Scientist: The target is the VapC9 PIN-like domain-containing protein from Candidatus Micrarchaeota: MLEAVLDTNFLMLAHQFHVDIFGELRELLGGYKAVTCEGVIRELQRLSLEKGDDSAAARYALKMLKMREVEVKSNAGEVDEWILEYCAKKGAVACTVDKELVEKLKKEGVRVVVLRGKSRLQLA

The starting nanobody, numbered sequentially along its chain, is: QVQLVESGGGLVQVGGSLRLSCVVSGSDFDLANVGWYRQAPGKRREMVADISFLDKIKYAGSVKGRFTISRDNAKKTSYLQMNNVKPEDTGVYYCRLTRGRPYWGQGTQVTVSS

Structure prediction before any mutation:
């Protein structure tokens, strides 16, 4: 089954822009399995302790991960490097809005889902 | 401020059972990971069991099959059920909560007697 790997900032889009990222991913990809890593969880947990809009978005993202039963993989190194290696090795789709990571992923031949127009997910 | 209070430690016979509790005060217990660590005299503190906010559980090999970690988010409490205890299970047991950073309890002593 196709895997879609969710980055920290991508998960926060749901609250920030009122986007149903899981529904949009289903429309775009069809059948898929949502995946993230422990490093993304730690980042969201840290952001959830801060004040302001990022904290609210992070808390919402954590609740979504639980509700949707997103699979969480162990990662030993940095999140960005894990995403690159995992997606390249597994043929997974990467979901991120970090322009630098998008460029690295495209160089590796990894398909990338990004947010367009504050409301729609597209392949980059 | 986050506080963790462990309880339920004490003396237990080899082969016996004991249940530890960790009550957490503070917001968002349900968004945190919670775990149990132990430290015997002269040894490093070691992980015993961990349960993530997604209810994913991990055990140290030495306790797998004998210990069970659980959490009750409504009560902001984690439990460690210790069954078939062995002398090597003796030590101070610490609750650990992580949400971006670690928080530790004061510890509760468990002593396994023959």
């Amino acid at each position: 089954m196709l895997e879609a790997v969710l980055d920290t900032n991508f998960l926060m889009l749901a609250h920030q822009f009122h986007v149903d990222i899981f529904g949009e991913l289903r429309e775009l990809l069809g059948g898929y399995k949502a995946v993230t890593c422990e490093g993304v969880i730690r980042e969201l947990q840290r952001l959830s302790l801060e004040k302001g809009d990022d904290s609210a978005a992070a808390r919402y993202a954590l609740k979504m991960l639980k509700m949707r039963e997103v699979e969480v993989k162990s990662n030993a190194g940095e999140v960005d490097e894990w995403i690159l290696e995992y997606c390249a090795k597994k043929g997974a789709v990467a979901c991120t809005v970090d322009k630098e990571l998008v460029e690295k992923l495209k160089k590796e031949g990894v398909r990338v889902v990004v947010l367009r127009g504050k409301s729609r997910l597209q392949l980059a | 401020q986050v506080q963790l209070v462990e309880s339920g430690g004490g003396l237990v016979q080899v082969g016996g059972s004991l249940r530890l509790s960790c009550v957490v005060s503070g917001s968002d217990f349900d968004l945190a990971n919670v775990g149990w660590y132990r430290q015997a005299p002269g040894k490093r503190r070691e992980m015993v069991a961990d349960i993530s906010f997604l209810d994913k559980i991990k055990y140290a090999g030495s306790v797998k099959g004998r210990f069970t970690i659980s959490r009750d988010n409504a009560k902001k409490t984690s439990y460690l059920q210790m069954n078939n205890v062995k002398p090597e299970d003796t030590g101070v047991y610490y609750c650990r909560l992580t949400r971006g950073r670690p928080y530790w309890g004061q510890g509760t002593q468990v002593t396994v007697s023959s």

Colleague: All structures and effects of sequence changes here are inferred from computer predictions, not measured.

Scientist: The first trial pairs L54N in CDR2 with P102D in CDR3. L54 rests against target K66, while P102 has no steady contact. What happens?

Colleague: The pair is predicted to be helpful and becomes the current lead. N54 still rests on K66, D102 makes no lasting contact, and binder R99 loses its packing on target Q45. These contacts don't explain the gain.

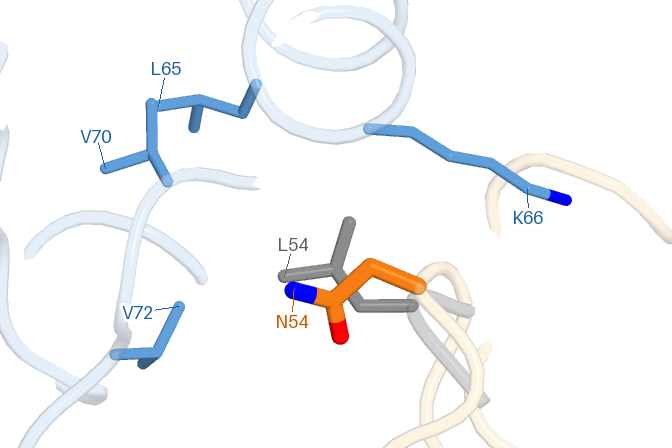
L54N near target L65, K66, V70 and V72, with the old side chain gray, the new one orange and target residues blue. The close-ups each come from a single predicted structure, whose polar contacts are dashed; only those that persist from model to model count as bonds in the text.

Scientist: What about N33Q in CDR1 with F53L in CDR2? N33 hydrogen-bonds to target Q45. F53 packs against target I41 and L62, and has a backbone hydrogen bond with K66.

Colleague: That comes out far behind in the prediction, with no reliable placement on the target. Leucine may underfill the ring's space, or glutamine may overreach.

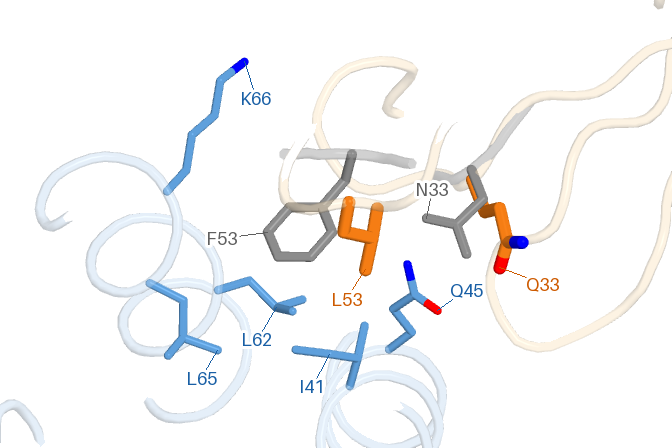
N33Q and F53L, overlaid on the earlier pose, near target I41, Q45 and L62.

Scientist: And G100A? That CDR3 glycine just grazes target Q45, R46 and L49.

Colleague: It is predicted to be very harmful, leaving the binding position uncertain. Perhaps even a methyl group is too large, or the loop needs a backbone shape that only glycine adopts easily.

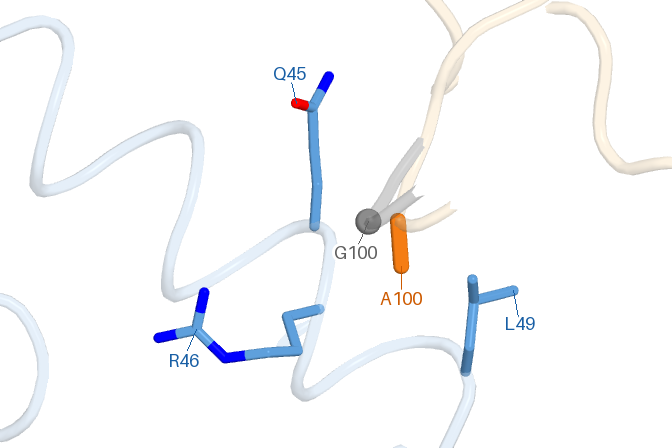
G100A beside target Q45, R46 and L49.

Scientist: Take D55G in CDR2 with T98N in CDR3. D55 forms a salt bridge with target K66, and T98 brushes target Q45.

Colleague: The variant is predicted to bind more weakly. N98 still brushes Q45, but G55 and N54 both lose K66. Binder K56 trades a hydrogen bond to target V72's backbone for a salt bridge with E38. Losing hold of K66 is a plausible cause.

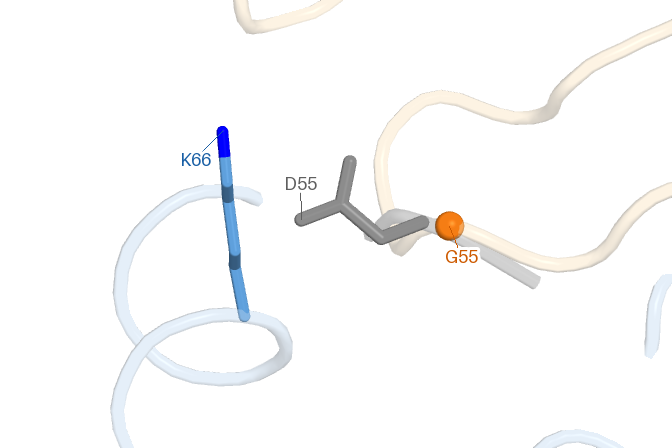
D55G beside target K66.

Scientist: Suppose N33E and F53E replace the hydrogen-bond partner of target Q45 and the ring on target I41 and L62.

Colleague: Predicted binding is much weaker, and no convincing complex forms. A charge against that hydrophobic patch is probably costly, though either swap could be responsible.

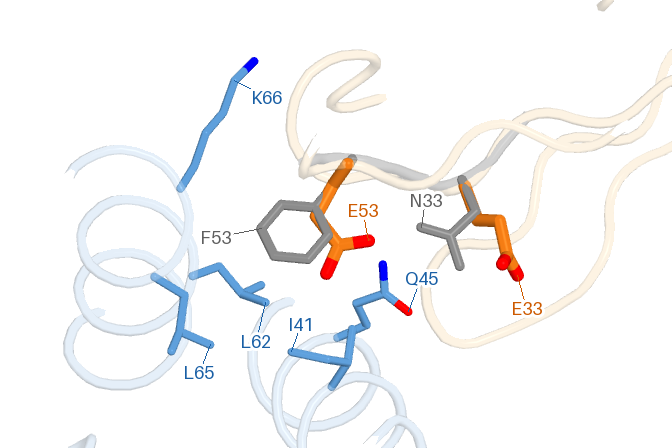
N33E and F53E, overlaid on the earlier pose, near target I41, Q45 and L62.

Scientist: How about L31I with G100P? L31, in CDR1, packs against target R59, L62 and K63, with a backbone hydrogen bond to Q45. G100 lightly touches the same target helix as Q45.

Colleague: They fall far behind in the prediction, without a dependable pose. Proline restricts the backbone and isoleucine branches closer to it than leucine, so either could distort a loop.

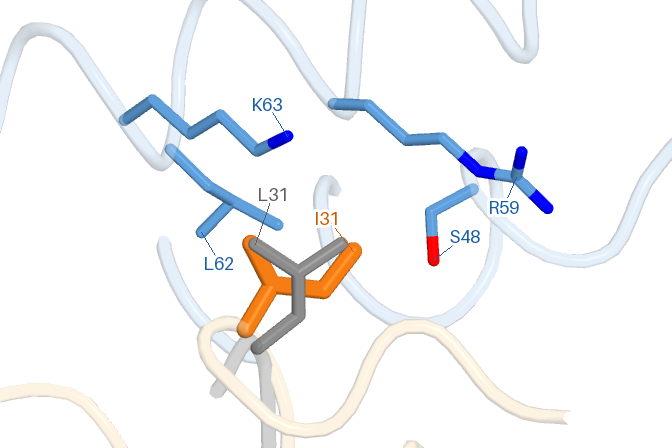
L31I near target S48, R59, L62 and K63.

Scientist: What if F53Q replaces the ring on target I41 and L62, while G100E goes in beside target Q45 and R46?

Colleague: The combination is predicted to be very harmful, with no clear docking position. Glutamate might seem suited to R46, but it probably shares alanine's problem, and glutamine gives up hydrophobic surface.

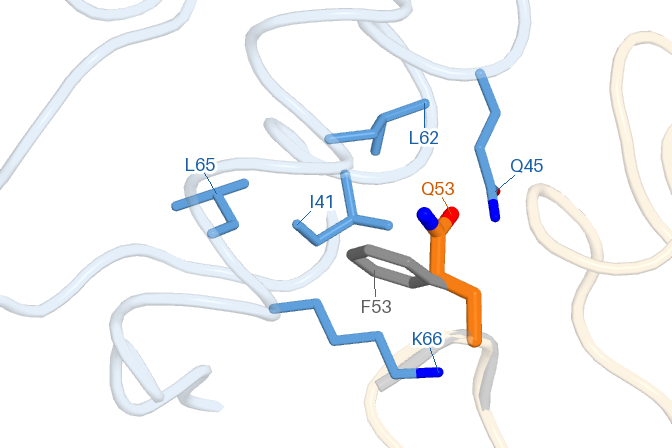
F53Q, overlaid on the earlier pose, near target I41, L62 and L65.

Scientist: And N33S alone, changing the residue that hydrogen-bonds to target Q45?

Colleague: It is predicted to bind far more weakly, and its placement becomes unreliable. Serine is polar too, so asparagine's particular length and shape may matter, either for reaching Q45 or for supporting the loop.

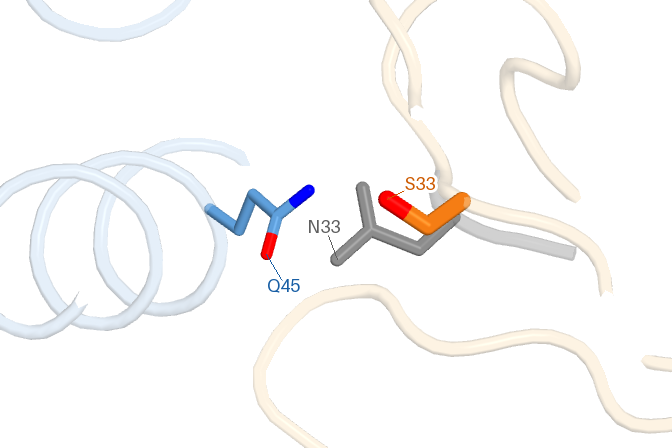
N33S beside target Q45.

Scientist: Consider L31F with G100F, at the leucine on target R59, L62 and K63 and the glycine grazing target Q45, R46 and L49.

Colleague: The prediction puts them far behind, with no settled arrangement. A ring at binder position 100 could be enough to explain it, so this says little about L31F.

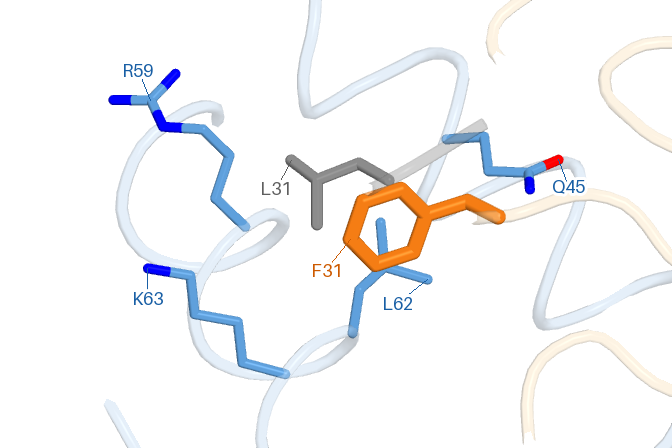
L31F near target Q45, R59, L62 and K63.

Scientist: What does R99F do in CDR3? R99 hydrogen-bonds to target S48, including its backbone, and lies against L49.

Colleague: It is predicted to bind more tightly and joins the current lead. F99 packs against Q45, S48 and L49, suggesting that this helix surface suits a flat, nonpolar ring better than a flexible, charged chain.

Elsewhere, binder D28 gains a salt bridge to target R59, D30 a backbone hydrogen bond with K66, and F53 packing on K66. Binder L31 leaves R59, N33 loses its bond to Q45, and D55 loses its salt bridge.

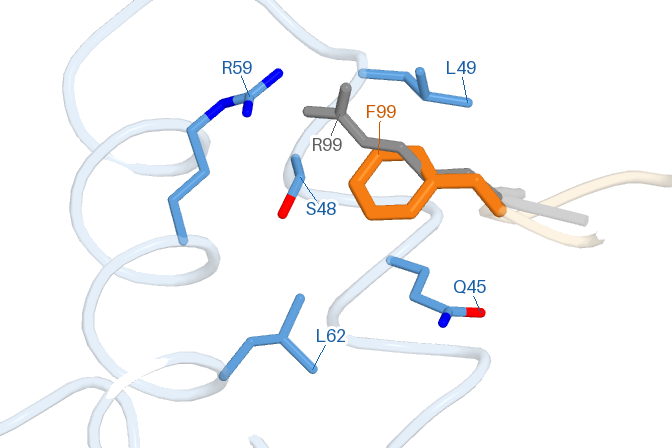
R99F near target Q45, S48 and L49.

Scientist: And D30E in CDR1, where the aspartate has that backbone hydrogen bond with target K66?

Colleague: It is predicted to be harmless but no improvement, so D30 stays. E30 only skims target K63 and K66, which suggests the bond is dispensable.

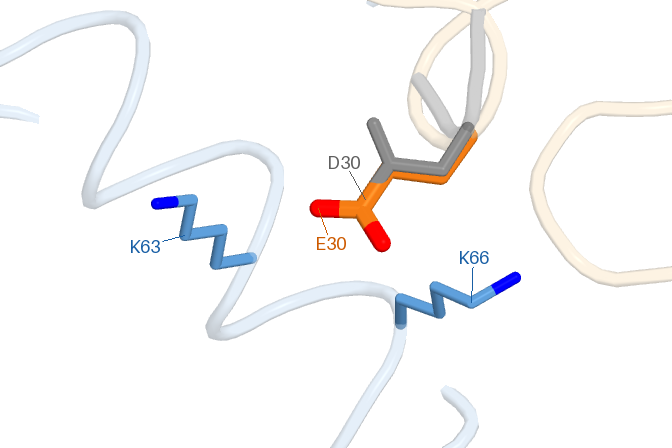
D30E beside target K63 and K66.

Scientist: What about F99S with G100Q? F99 covers target Q45, S48 and L49, and G100 now makes backbone hydrogen bonds with Q45 and R46.

Colleague: Together they are predicted to be very harmful, leaving no trustworthy pose. Serine offers little packing surface, and glutamine may disturb the glycine's close approach.

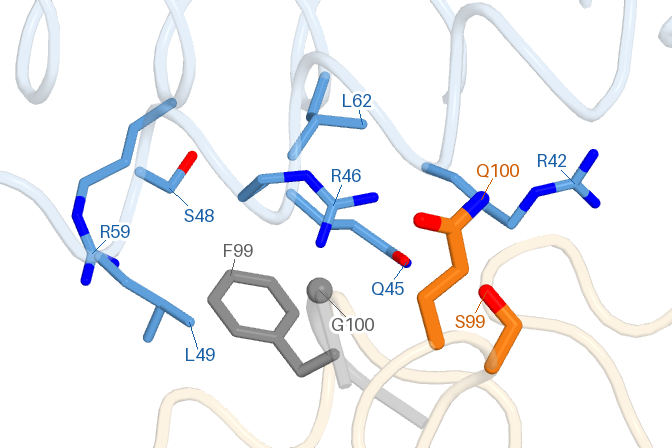
F99S and G100Q, overlaid on the earlier pose, near target Q45, R46, S48 and L49.

Scientist: Take D28T in CDR1 with K58R in CDR2. D28 pairs with target R59, and K58 has only slight contact with target E38.

Colleague: This trial comes out behind in the prediction. Neither new residue keeps a steady contact, and binder F99 loses target S48. Removing the charge opposite R59 may be the cost, but the swaps aren't separated.

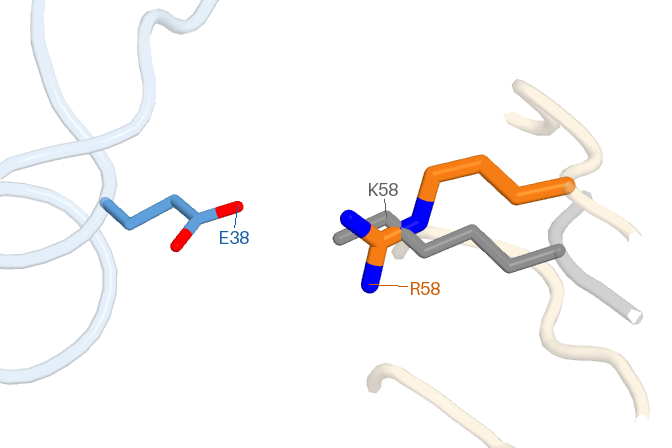
K58R beside target E38.

Scientist: How do A32H in CDR1 and K56W in CDR2 fare? A32 brushes target Q45, and K56 currently has no regular partner.

Colleague: Predicted binding is much weaker, and the nanobody finds no definite position. Both swaps add bulk and might cause crowding, though the sparse contacts can't settle that.

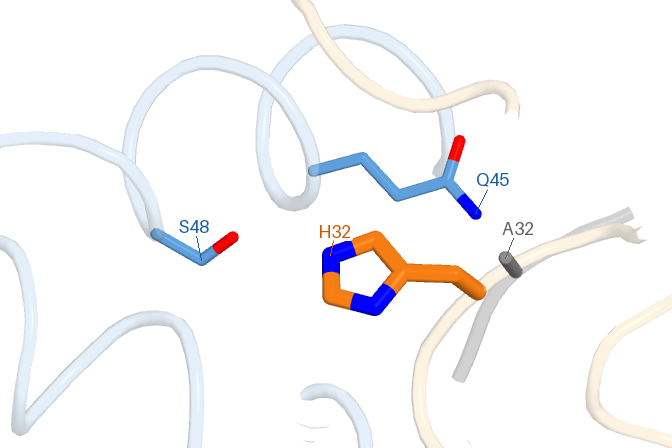
A32H beside target Q45 and S48.

Scientist: And N33H with G100V? N33 now only grazes target Q45, while G100 has its backbone bonds with Q45 and R46.

Colleague: They land far behind in the prediction, with the pose unresolved. Valine fits the pattern of trouble whenever G100 is replaced, so histidine's share is unclear.

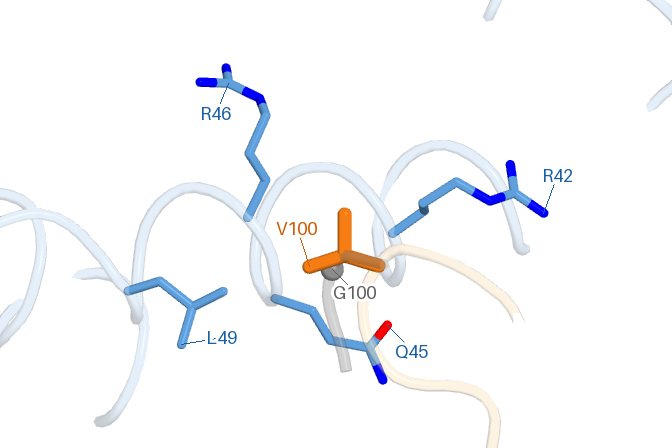
G100V near target R42, Q45, R46 and L49.

Scientist: What about L31G alone? L31 sits against target L62 and K63 and keeps its backbone bond with Q45.

Colleague: That is predicted to be very harmful, with no credible docking. Glycine removes the hydrophobic side chain and loosens the backbone, so the leucine probably anchors CDR1.

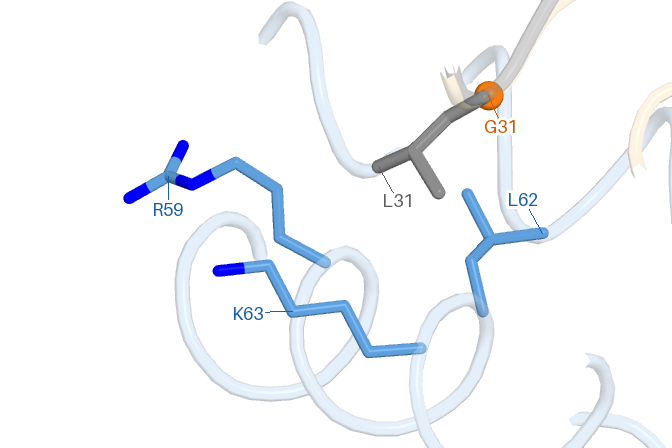
L31G near target R59, L62 and K63.

Scientist: Suppose S52G in CDR2 comes with R101E in CDR3. Neither old residue touches the target consistently.

Colleague: The pair comes out ahead in the prediction and enters the current lead. G52 makes no steady contact, but E101 forms a salt bridge with target R46. Binder D102 now pairs with target R42, and T98 packs against it, although binder R96 brings a like charge close. Binder D30 and F53 lose their backbone bonds with target K66, and L31 loses K63.

An acidic loop facing two arginines is a likely explanation, but S52G may contribute too.

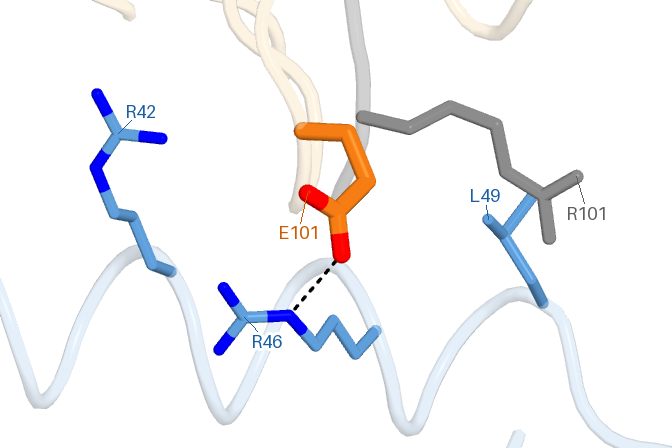
R101E near target R42, R46 and L49.

Scientist: And L31F by itself? L31 now packs on target L62 and retains the backbone bond with Q45.

Colleague: It is predicted to bind more weakly, so leucine stays. F31 keeps both contacts and adds target K63, while binder K58 gains a hydrogen bond to target S74. The added contacts don't explain the decline; the ring may simply fit less well.

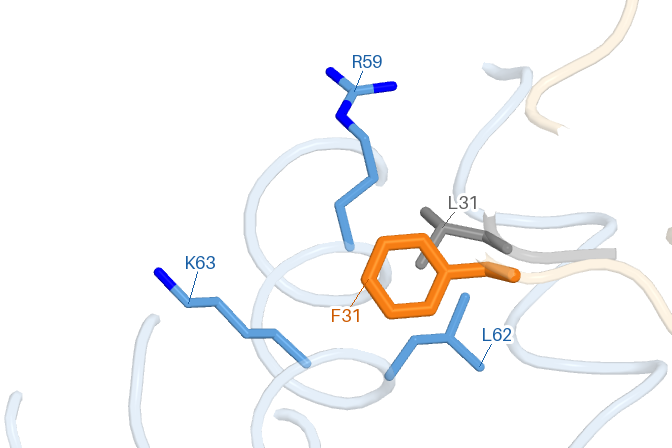
L31F near target R59, L62 and K63.

Scientist: Which design is best overall?

Colleague: The one carrying S52G, L54N, R99F, R101E and P102D. It comes out far ahead of the start in the prediction, with a moderately confident interface: QVQLVESGGGLVQVGGSLRLSCVVSGSDFDLANVGWYRQAPGKRREMVADIGFNDKIKYAGSVKGRFTISRDNAKKTSYLQMNNVKPEDTGVYYCRLTFGEDYWGQGTQVTVSS

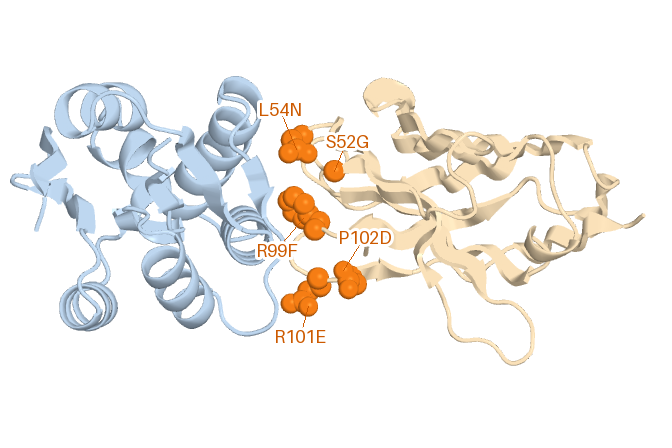
The final complex, with the target pale blue, the binder pale orange and changed side chains as orange spheres.

Scientist: So what does this target want from a binder?

Colleague: The predictions favor nonpolar side chains against its helices: binder L31 on target L62, F53 on I41, L62 and L65, and F99 on Q45 and L49. They favor glycine at binder position 100, which, like L31, takes part in backbone hydrogen bonding with target Q45.

Around this core, the best model matches charges: binder D28 with target R59, D55 with K66, K58 with E38, E101 with R46, and D102 with R42. Binder N54 and T98 add packing on K66 and R42.

The predictions argue against any side chain at binder position 100, against shrinking or enlarging L31, and against shortening N33 to serine. Replacing F53 or removing the charges at D28 and D55 also looks risky, though those swaps appear only in combinations.